Designing a minibinder for a SpoVT-AbrB domain-containing protein

The starting design is a helical minibinder of 67 residues, and the prediction finds no dependable way to seat it on its target, a SpoVT-AbrB domain-containing protein from a marine sediment metagenome.

Target sequence: MRPQDPDDLNKIATGALRSMELSGYDYPIRKLRRSGDVCCVTLPLQVRGFLELRGGDWLTFGSTRWSGVVAFVKVTADQYECIAADGRKDFRKLARKVQGKKGGVRVSVPPAIREILSAKVGDFLMFGLGPRASMITIAAIKGGGDSAGSRRTG

Starting design: MTREERRKVSRHFRKLRRAKNSSELRRAVEEAKAQGRSKELIKILLRRVAVDKPEKGKIVEEALKEL

Predicted starting complex, target first:
């Protein structure tokens, strides 16, 4: 019996998750909704599974070099406390605690991130994998549809 | 957006993402245009492809210039 190379097992697992995302069996597009003074989005099941999200986890958001595309990663509650204790104000503004129970999991989207996305209540966020392990990307799609709404007159 | 429209957008993204060269990428862009997708949507999908597949950054930039 030969030993298993951990890097090979990680490559296999990552490839399988990317293949699942590419299949399109899940709809990685979710509506941005108002919840009181904040705007929230439900996290797709594949995103929650890919990140292995648990109660008390956090997401931290950041821009990418591509206009209108934002990335986020998971930060555990312990990691959040360590980073937040360092006093970084920009980190706390871009981190959001994951909310909900076993029926659904959602997160609020920070105002600065909504500005980068040009996203408003009623728009949709399309999720995808990023170039790094455990990174998720999002971009906004207008909620009013892709076609002009004018009616032709007869 | 309806559920079916979201499925169609995801299919457009997958076709753009799977394109191996400029010719295939342009074909996928023209297909999305033919189905009524806005310039803004196509730009966002192209940028997402470039984030997901950095090696395609050059052909994505070329496609963005042509929109």
């Amino acid at each position: 019996m030969r030993p298993q190379d951990p890097d090979d097992l990680n490559k296999i697992a990552t490839g399988a998750l990317r293949s699942m995302e590419l299949s399109g069996y899940d709809y990685p597009i979710r509506k941005l909704r108002r919840s009181g003074d904040v705007c929230c989005v439900t996290l797709p099941l594949q995103v929650r599974g890919f990140l292995e999200l648990r109660g008390g986890d956090w997401l931290t958001f950041g821009s990418t070099r591509w206009s209108g595309v934002v990335a986020f990663v998971k930060v555990t509650a312990d990691q959040y406390e360590c980073i937040a204790a360092d006093g970084r104000k920009d980190f706390r503004k871009l981190a959001r605690k994951v909310q909900g129970k076993k029926g659904g999991v959602r997160v609020s989207v920070p105002p600065a991130i909504r500005e980068i996305l040009s996203a408003k209540v009623g728009d949709f966020l399309m999720f995808g994998l990023g170039p790094r392990a455990s990174m998720i990307t999002i971009a906004a799609i207008k909620g009013g549809g892709d076609s002009a709404g004018s009616r032709r007159t007869g | 957006m309806t559920r079916e429209e979201r499925r169609k957008v995801s299919r457009h993204f997958r076709k753009l993402r799977r394109a191996k060269n400029s010719s295939e990428l342009r074909r996928a862009v023209e297909e999305a245009k033919a189905q009524g997708r806005s310039k803004e949507l196509i730009k966002i999908l192209l940028r997402r492809v470039a984030v997901d597949k950095p090696e395609k950054g050059k052909i994505v930039e070329e496609a963005l210039k042509e929109l």

Every structure and outcome here is computed by a model, and none is measured in an assay. Each variant is made from and compared with the parent, the best design so far. Residues belong to the binder unless identified as the target's.

1. What follows from V9→E in helix 1 together with S38→N in a loop? The variant comes out behind in the prediction. It trades a greasy side chain for a charged one and enlarges a polar loop residue, but neither design has a reliable pose to show which matters.

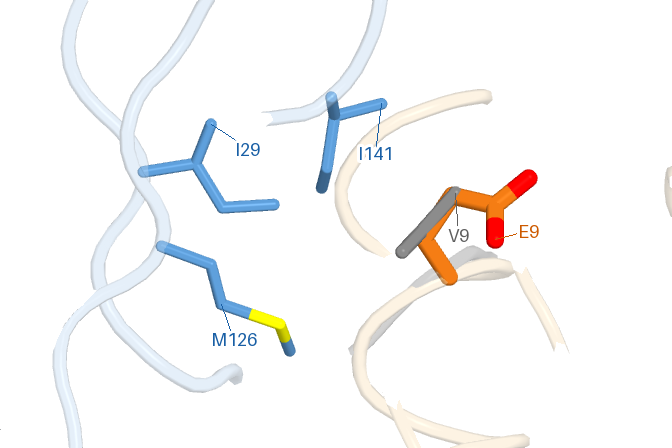
V9→E near target I29, M126 and I141, with the old side chain gray, the new one orange and target residues blue, as in all close-ups. Here and below, any dashes link polar atoms that lie close in one sampled model; the text counts only contacts that most of the models share.

2. How does I44→V in helix 3 fare? Predicted binding is about the same. Valine keeps the branched, hydrophobic character with one carbon fewer. The binder's placement remains uncertain, and the parent is retained.

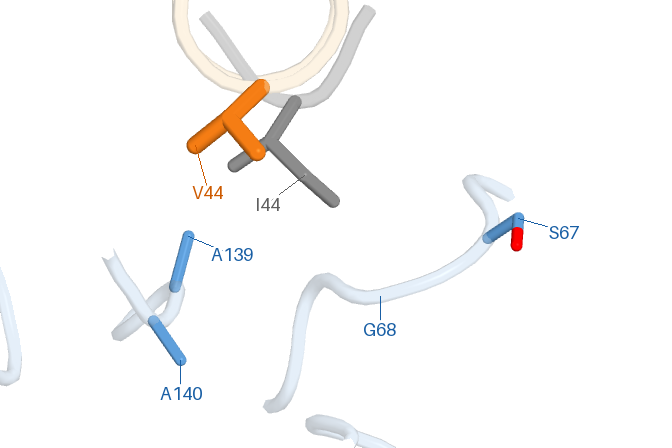
I44→V with target S67, G68, A139 and A140.

3. What about V9→T in helix 1 plus V51→P in helix 3? The pair is predicted to impair binding. Threonine adds a hydroxyl, and proline removes a backbone hydrogen-bond donor that helices normally use. Either could be costly, and there is no trustworthy pose to consult.

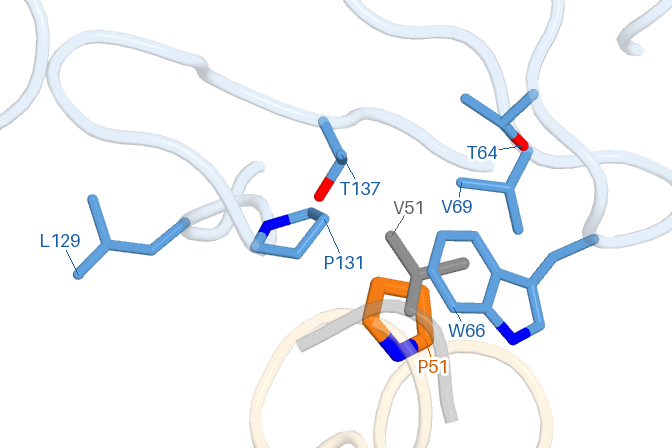
V51→P with target W66, V69, P131 and T137.

4. What does A50→L do in helix 3? This variant is expected to be a weaker binder. Leucine suits helices, so its extra bulk is a more plausible cause than damage to the fold, although the uncertain docking leaves this a guess.

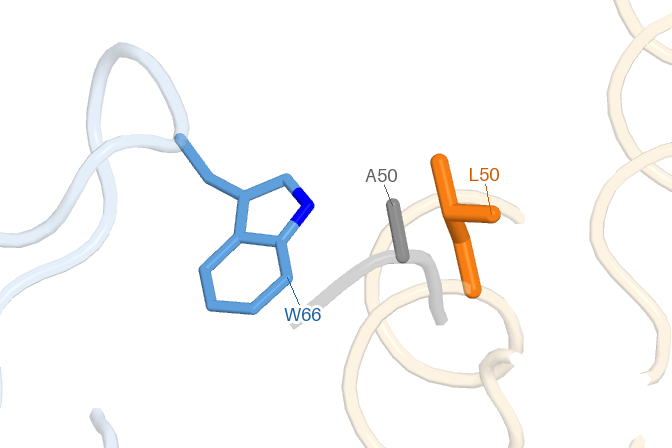
A50→L beside target W66.

5. How does the neighboring swap V51→L compare with the parent? It comes out behind in the prediction. The side chain stays hydrophobic but reaches farther, which may suggest limited room. Neither design settles clearly enough on the target to confirm that.

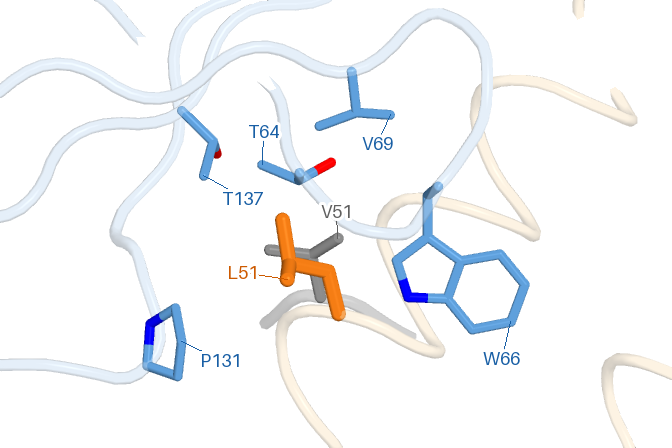
V51→L with target T64, W66, V69 and T137.

6. What happens with L45→E in helix 3? The swap is predicted to impair binding. A negative charge replaces a hydrocarbon side chain, possibly disturbing the binder's own packing or its fit to the target. No reliable contacts are available to decide.

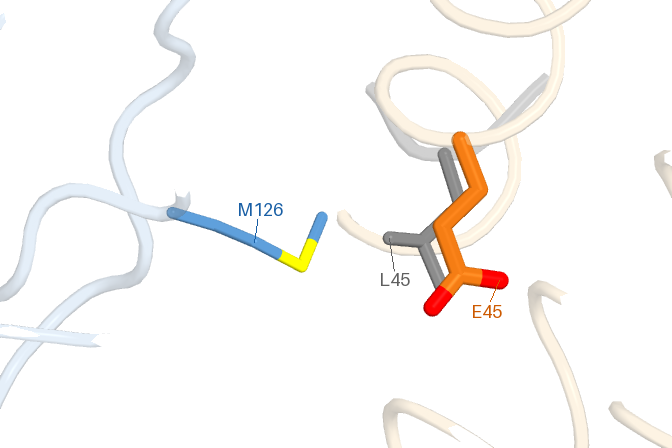
L45→E near target M126.

7. What is the effect of R6→L in helix 1 with G36→A in a loop? The prediction is essentially unchanged. Removing a positive charge and restricting a flexible loop position leave the binder without a settled site, and neither swap is kept.

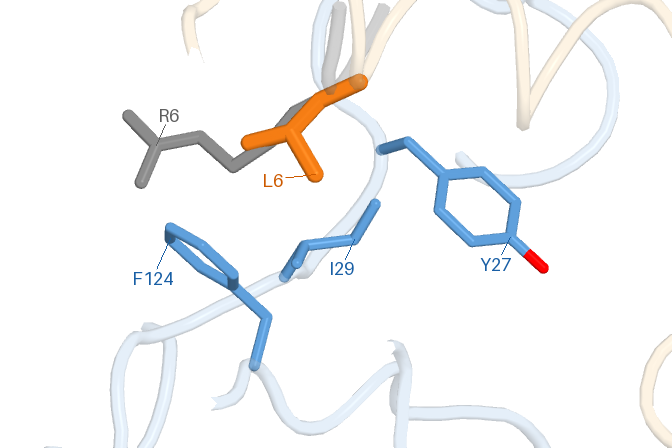
R6→L with target Y27, I29 and F124.

8. How do S10→E in helix 1 and L45→F in helix 3 perform together? The variant is expected to be a weaker binder. One swap adds charge and the other an aromatic ring. The pose is still unresolved, and their effects cannot be separated.

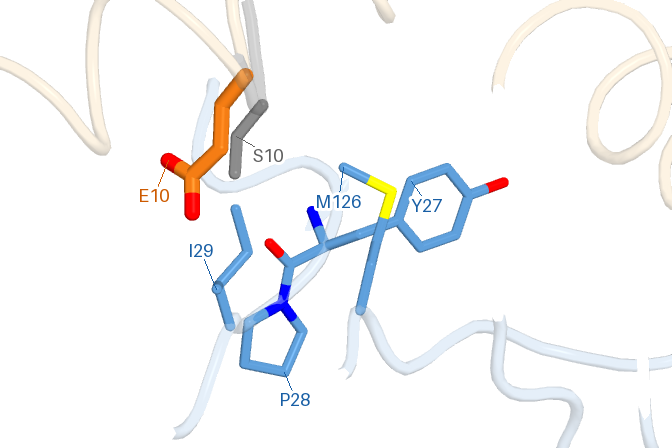
S10→E with target Y27, P28, I29 and M126.

9. What comes of R37→Q in a loop and R47→Q in helix 3? The variant finishes about level in the prediction. Both positions lose their charge while staying polar and fairly long. Docking remains doubtful, so this says little about their roles in a formed interface, and the parent stays.

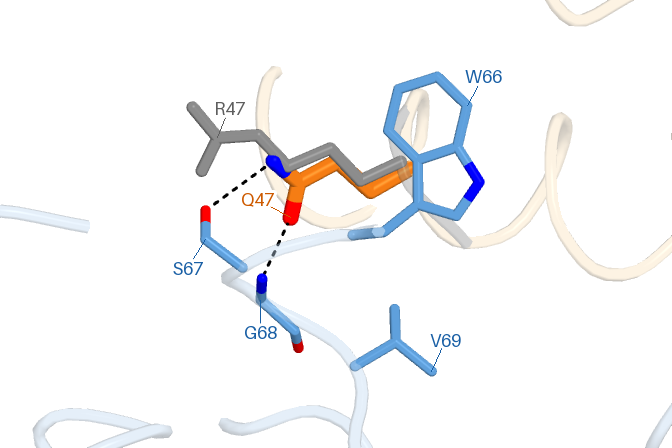
R47→Q with target W66, S67, G68 and V69.

10. How does the design respond to R6→S in helix 1 and R48→D in helix 3? Together they are predicted to impair binding. Both side chains become much shorter, and position 48 reverses its charge. No dependable contacts explain the decline.

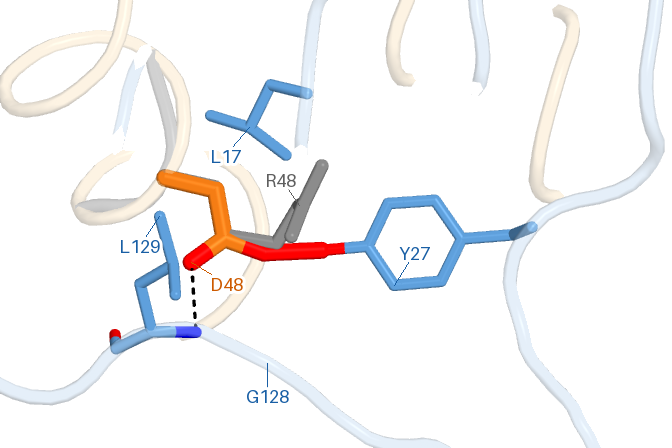
R48→D with target L17, Y27, G128 and L129, the old binder laid onto the new pose.

11. What does R47→Y do in helix 3? It comes out behind in the prediction. A rigid ring replaces a flexible, charged chain. Since glutamine was tolerated in variant 9, shape may matter more than charge here, but the placement is too uncertain to tell.

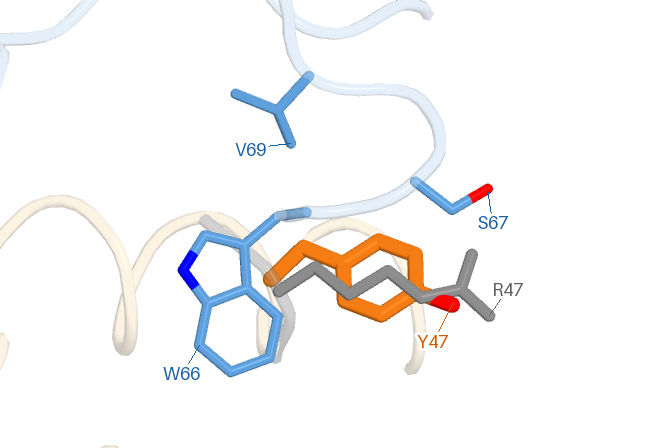
R47→Y with target W66, S67 and V69.

12. How does S10→V in helix 1 turn out? It is predicted to improve binding, and the variant becomes the parent. The serine design had no settled pose, whereas this one docks with V10 against the target's Y27. Replacing a small hydroxyl-bearing side chain with a hydrophobic one probably gives that aromatic ring a better surface to rest on.

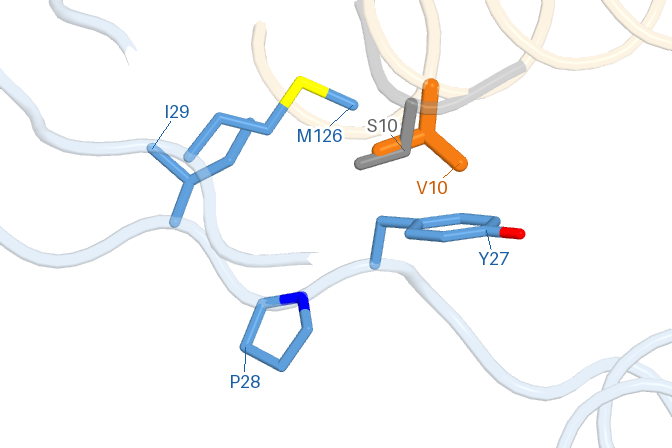
S10→V with target Y27, P28, I29 and M126.

13. With V10 in place, what does V51→F do in helix 3? The variant is expected to be a weaker binder. V51 rests against the target's W66, V69 and T137. Phenylalanine keeps those neighbors and also reaches the target's T64, A71, P131 and M135. Elsewhere, I44 gains contact with target G68 and A139, and P54 with target P131, while V60 leaves target W66. The broader contact does not explain the decline. As leucine also fell behind, a larger side chain may fit this spot awkwardly.

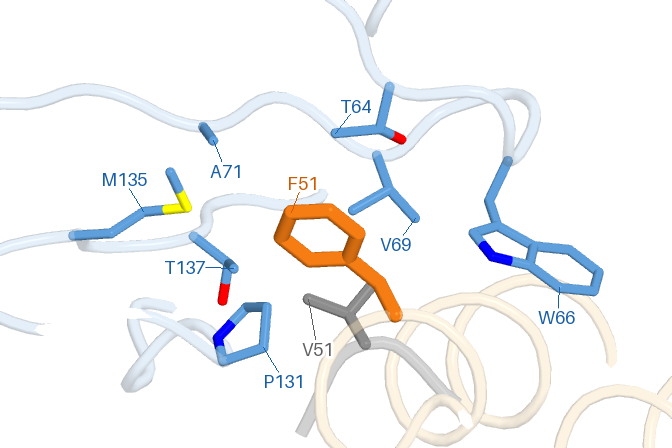
V51→F with target T64, W66, V69, P131, M135 and T137.

14. What is the result of R6→W in helix 1? It comes out far behind in the prediction. R6 lies against the target's I29 in the parent, but with tryptophan the binder no longer docks reliably. A broad, rigid ring system may not fit where a slender chain does.

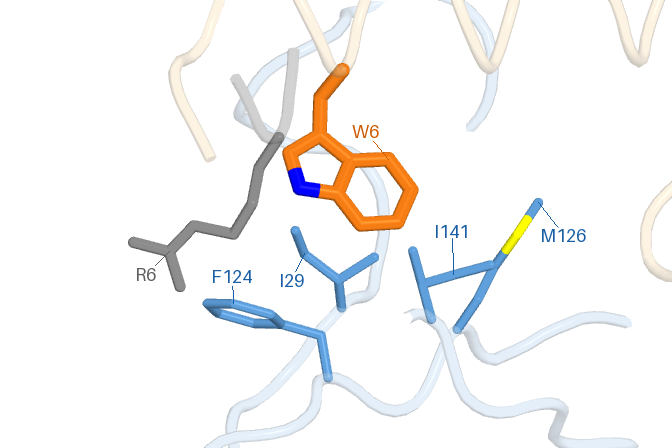
R6→W with target I29, F124, M126 and I141.

15. What about M1→V at the N-terminus with L41→Y in helix 3? The variant is expected to be a much weaker binder. In the parent, M1 touches the target's F124 and I141, and L41 touches its I141 and D146. After the swaps, the pose becomes uncertain. Shortening one side chain and enlarging the other may spoil their shared fit around target I141, though neither can be blamed alone.

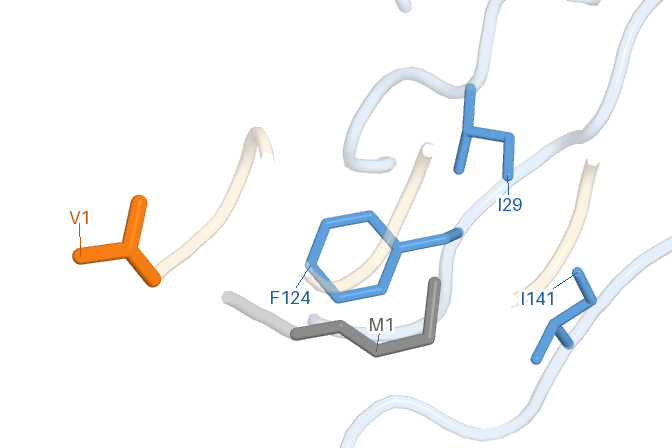
M1→V with target I29, F124 and I141, the variant laid onto the earlier design's pose.

16. How do R48→M and V51→A, both in helix 3, affect the design? They are predicted to improve binding greatly, and both pass into the new parent. R48 lay against the target's M126 and A139 and hydrogen-bonded to its T137. M48 instead nestles among the target's M126, F127, T137 and I138, a largely hydrophobic strand surface that plausibly suits an uncharged chain. A51 keeps valine's contacts with target W66 and V69 but no longer reaches target T137, which now hydrogen-bonds to D52. I44 also meets target G68 and A139, while V60 loses target W66. The smaller alanine may let the helix seat better, but the credit belongs to the pair.

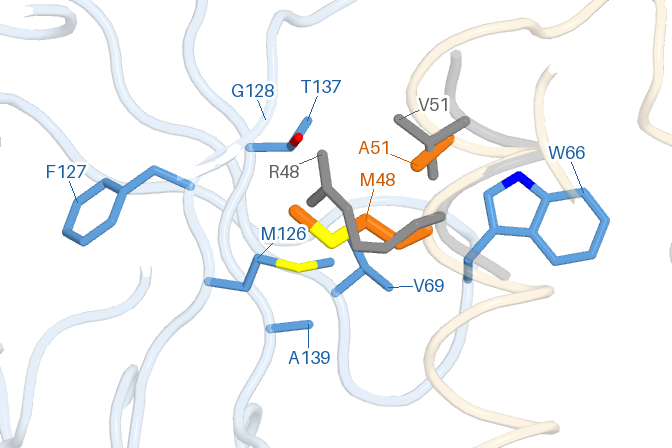
R48→M and V51→A with target W66, V69, M126, F127 and T137.

17. What does R6→K do in helix 1 of this parent? Predicted binding holds roughly steady, and arginine is retained. R6 rests on the target's I29 and hydrogen-bonds to its backbone. Lysine loses that bond but keeps the I29 contact and adds target F124. The bond therefore seems dispensable when another long, flexible chain fills the space.

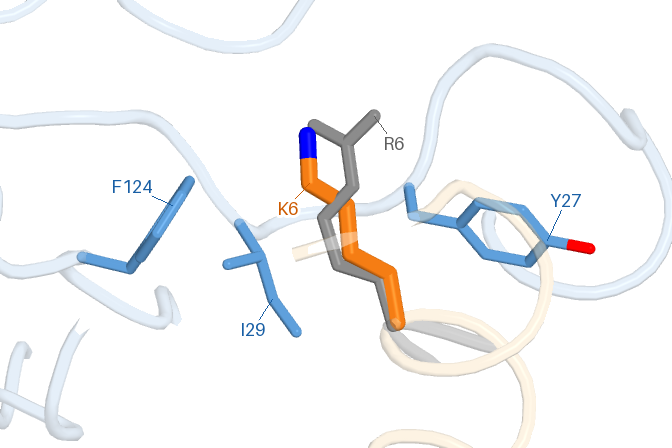
R6→K with target Y27, I29 and F124, the old binder laid onto the new pose.

18. How does R47→D in helix 3 fare? It is predicted to impair binding severely. R47 lies along the target's W66 and S67, while the short aspartate reaches only W66. I44 also loses target G68 and A139. Reduced reach, a negative charge beside the tryptophan ring and aspartate's poor helix-forming tendency could all contribute.

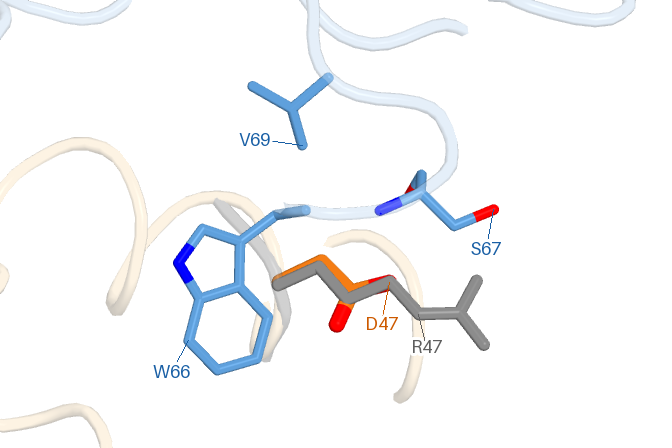
R47→D with target W66, S67 and V69.

19. What happens with L45→W and M48→H in helix 3? The variant comes out far behind in the prediction. L45 only grazes the target's M126, and tryptophan merely brushes that residue and target I141. Histidine keeps methionine's contacts with the target's M126, T137 and I138, loses its F127, gains its V69 and A139, and hydrogen-bonds to T137. I44 again loses target G68 and A139. A polar ring on this hydrophobic surface, or added bulk at 45, may unseat the helix, but the swaps are not tested apart.

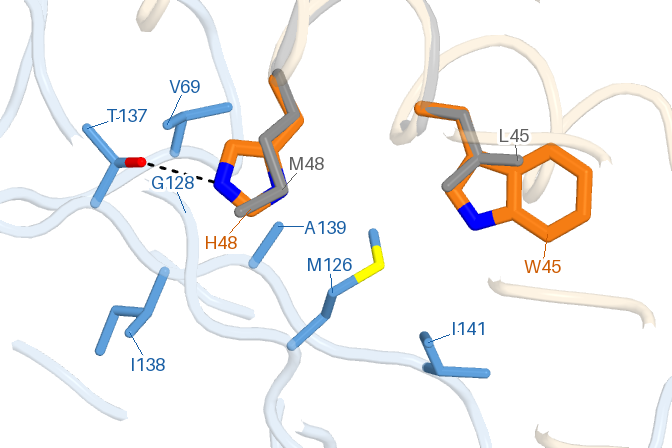
M48→H and L45→W with target V69, M126, T137, I138, A139 and I141.

The best design overall is variant 16, which carries S10→V, R48→M and V51→A. It comes out far ahead of the start in the prediction, and its interface is modelled with confidence.

Final design: MTREERRKVVRHFRKLRRAKNSSELRRAVEEAKAQGRSKELIKILLRMVAADKPEKGKIVEEALKEL

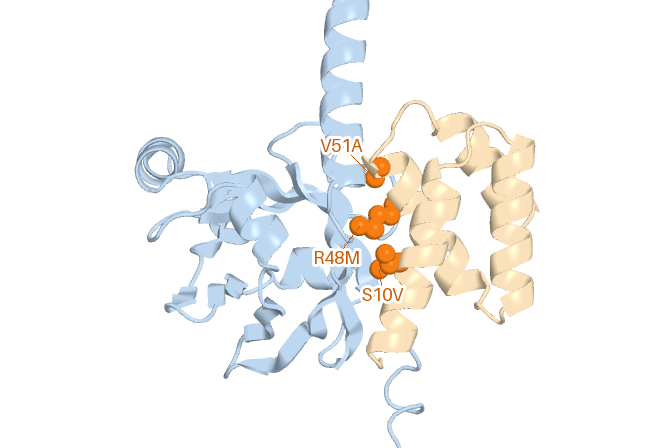
The whole final complex, with the target pale blue, the binder pale orange and the side chains that differ from the start as orange spheres.

For this target, the predictions favor two helices covering a mostly hydrophobic surface of strands and adjoining loops. Helix 1 places V9, V10 and F13 over the patch formed by target Y27, I29 and M126, and a small hydrophobic residue at 10 is the one gain traced to a single swap. Position 6 accepts a long, flexible arginine or lysine beside target I29. At the polar edge, R14 hydrogen-bonds to the backbone of target Y25, while R17 forms a salt bridge with target E21 and a hydrogen bond with target Y27, although neither arginine is varied. M1 and L41 both cover target I141.

On helix 3, the favored combination is a flexible, nonpolar methionine at 48 against target M126, F127, T137 and I138, with a small alanine at 51 beside target W66 and V69. I44 rests on target G68 and A139, and D52 supplies a hydrogen bond to target T137. Target W66 is also flanked by the long R47, the small A50 and E61 of helix 4.

The predictions argue against tryptophan at 6, glutamate at 45, aspartate or tyrosine at 47, leucine at 50, and leucine or phenylalanine at 51, though several of these are judged before the binder has a settled pose. They also disfavor the pairs M1→V with L41→Y and L45→W with M48→H. Overall, they favor hydrophobic side chains sized to the available space over larger ones that simply touch more of the target.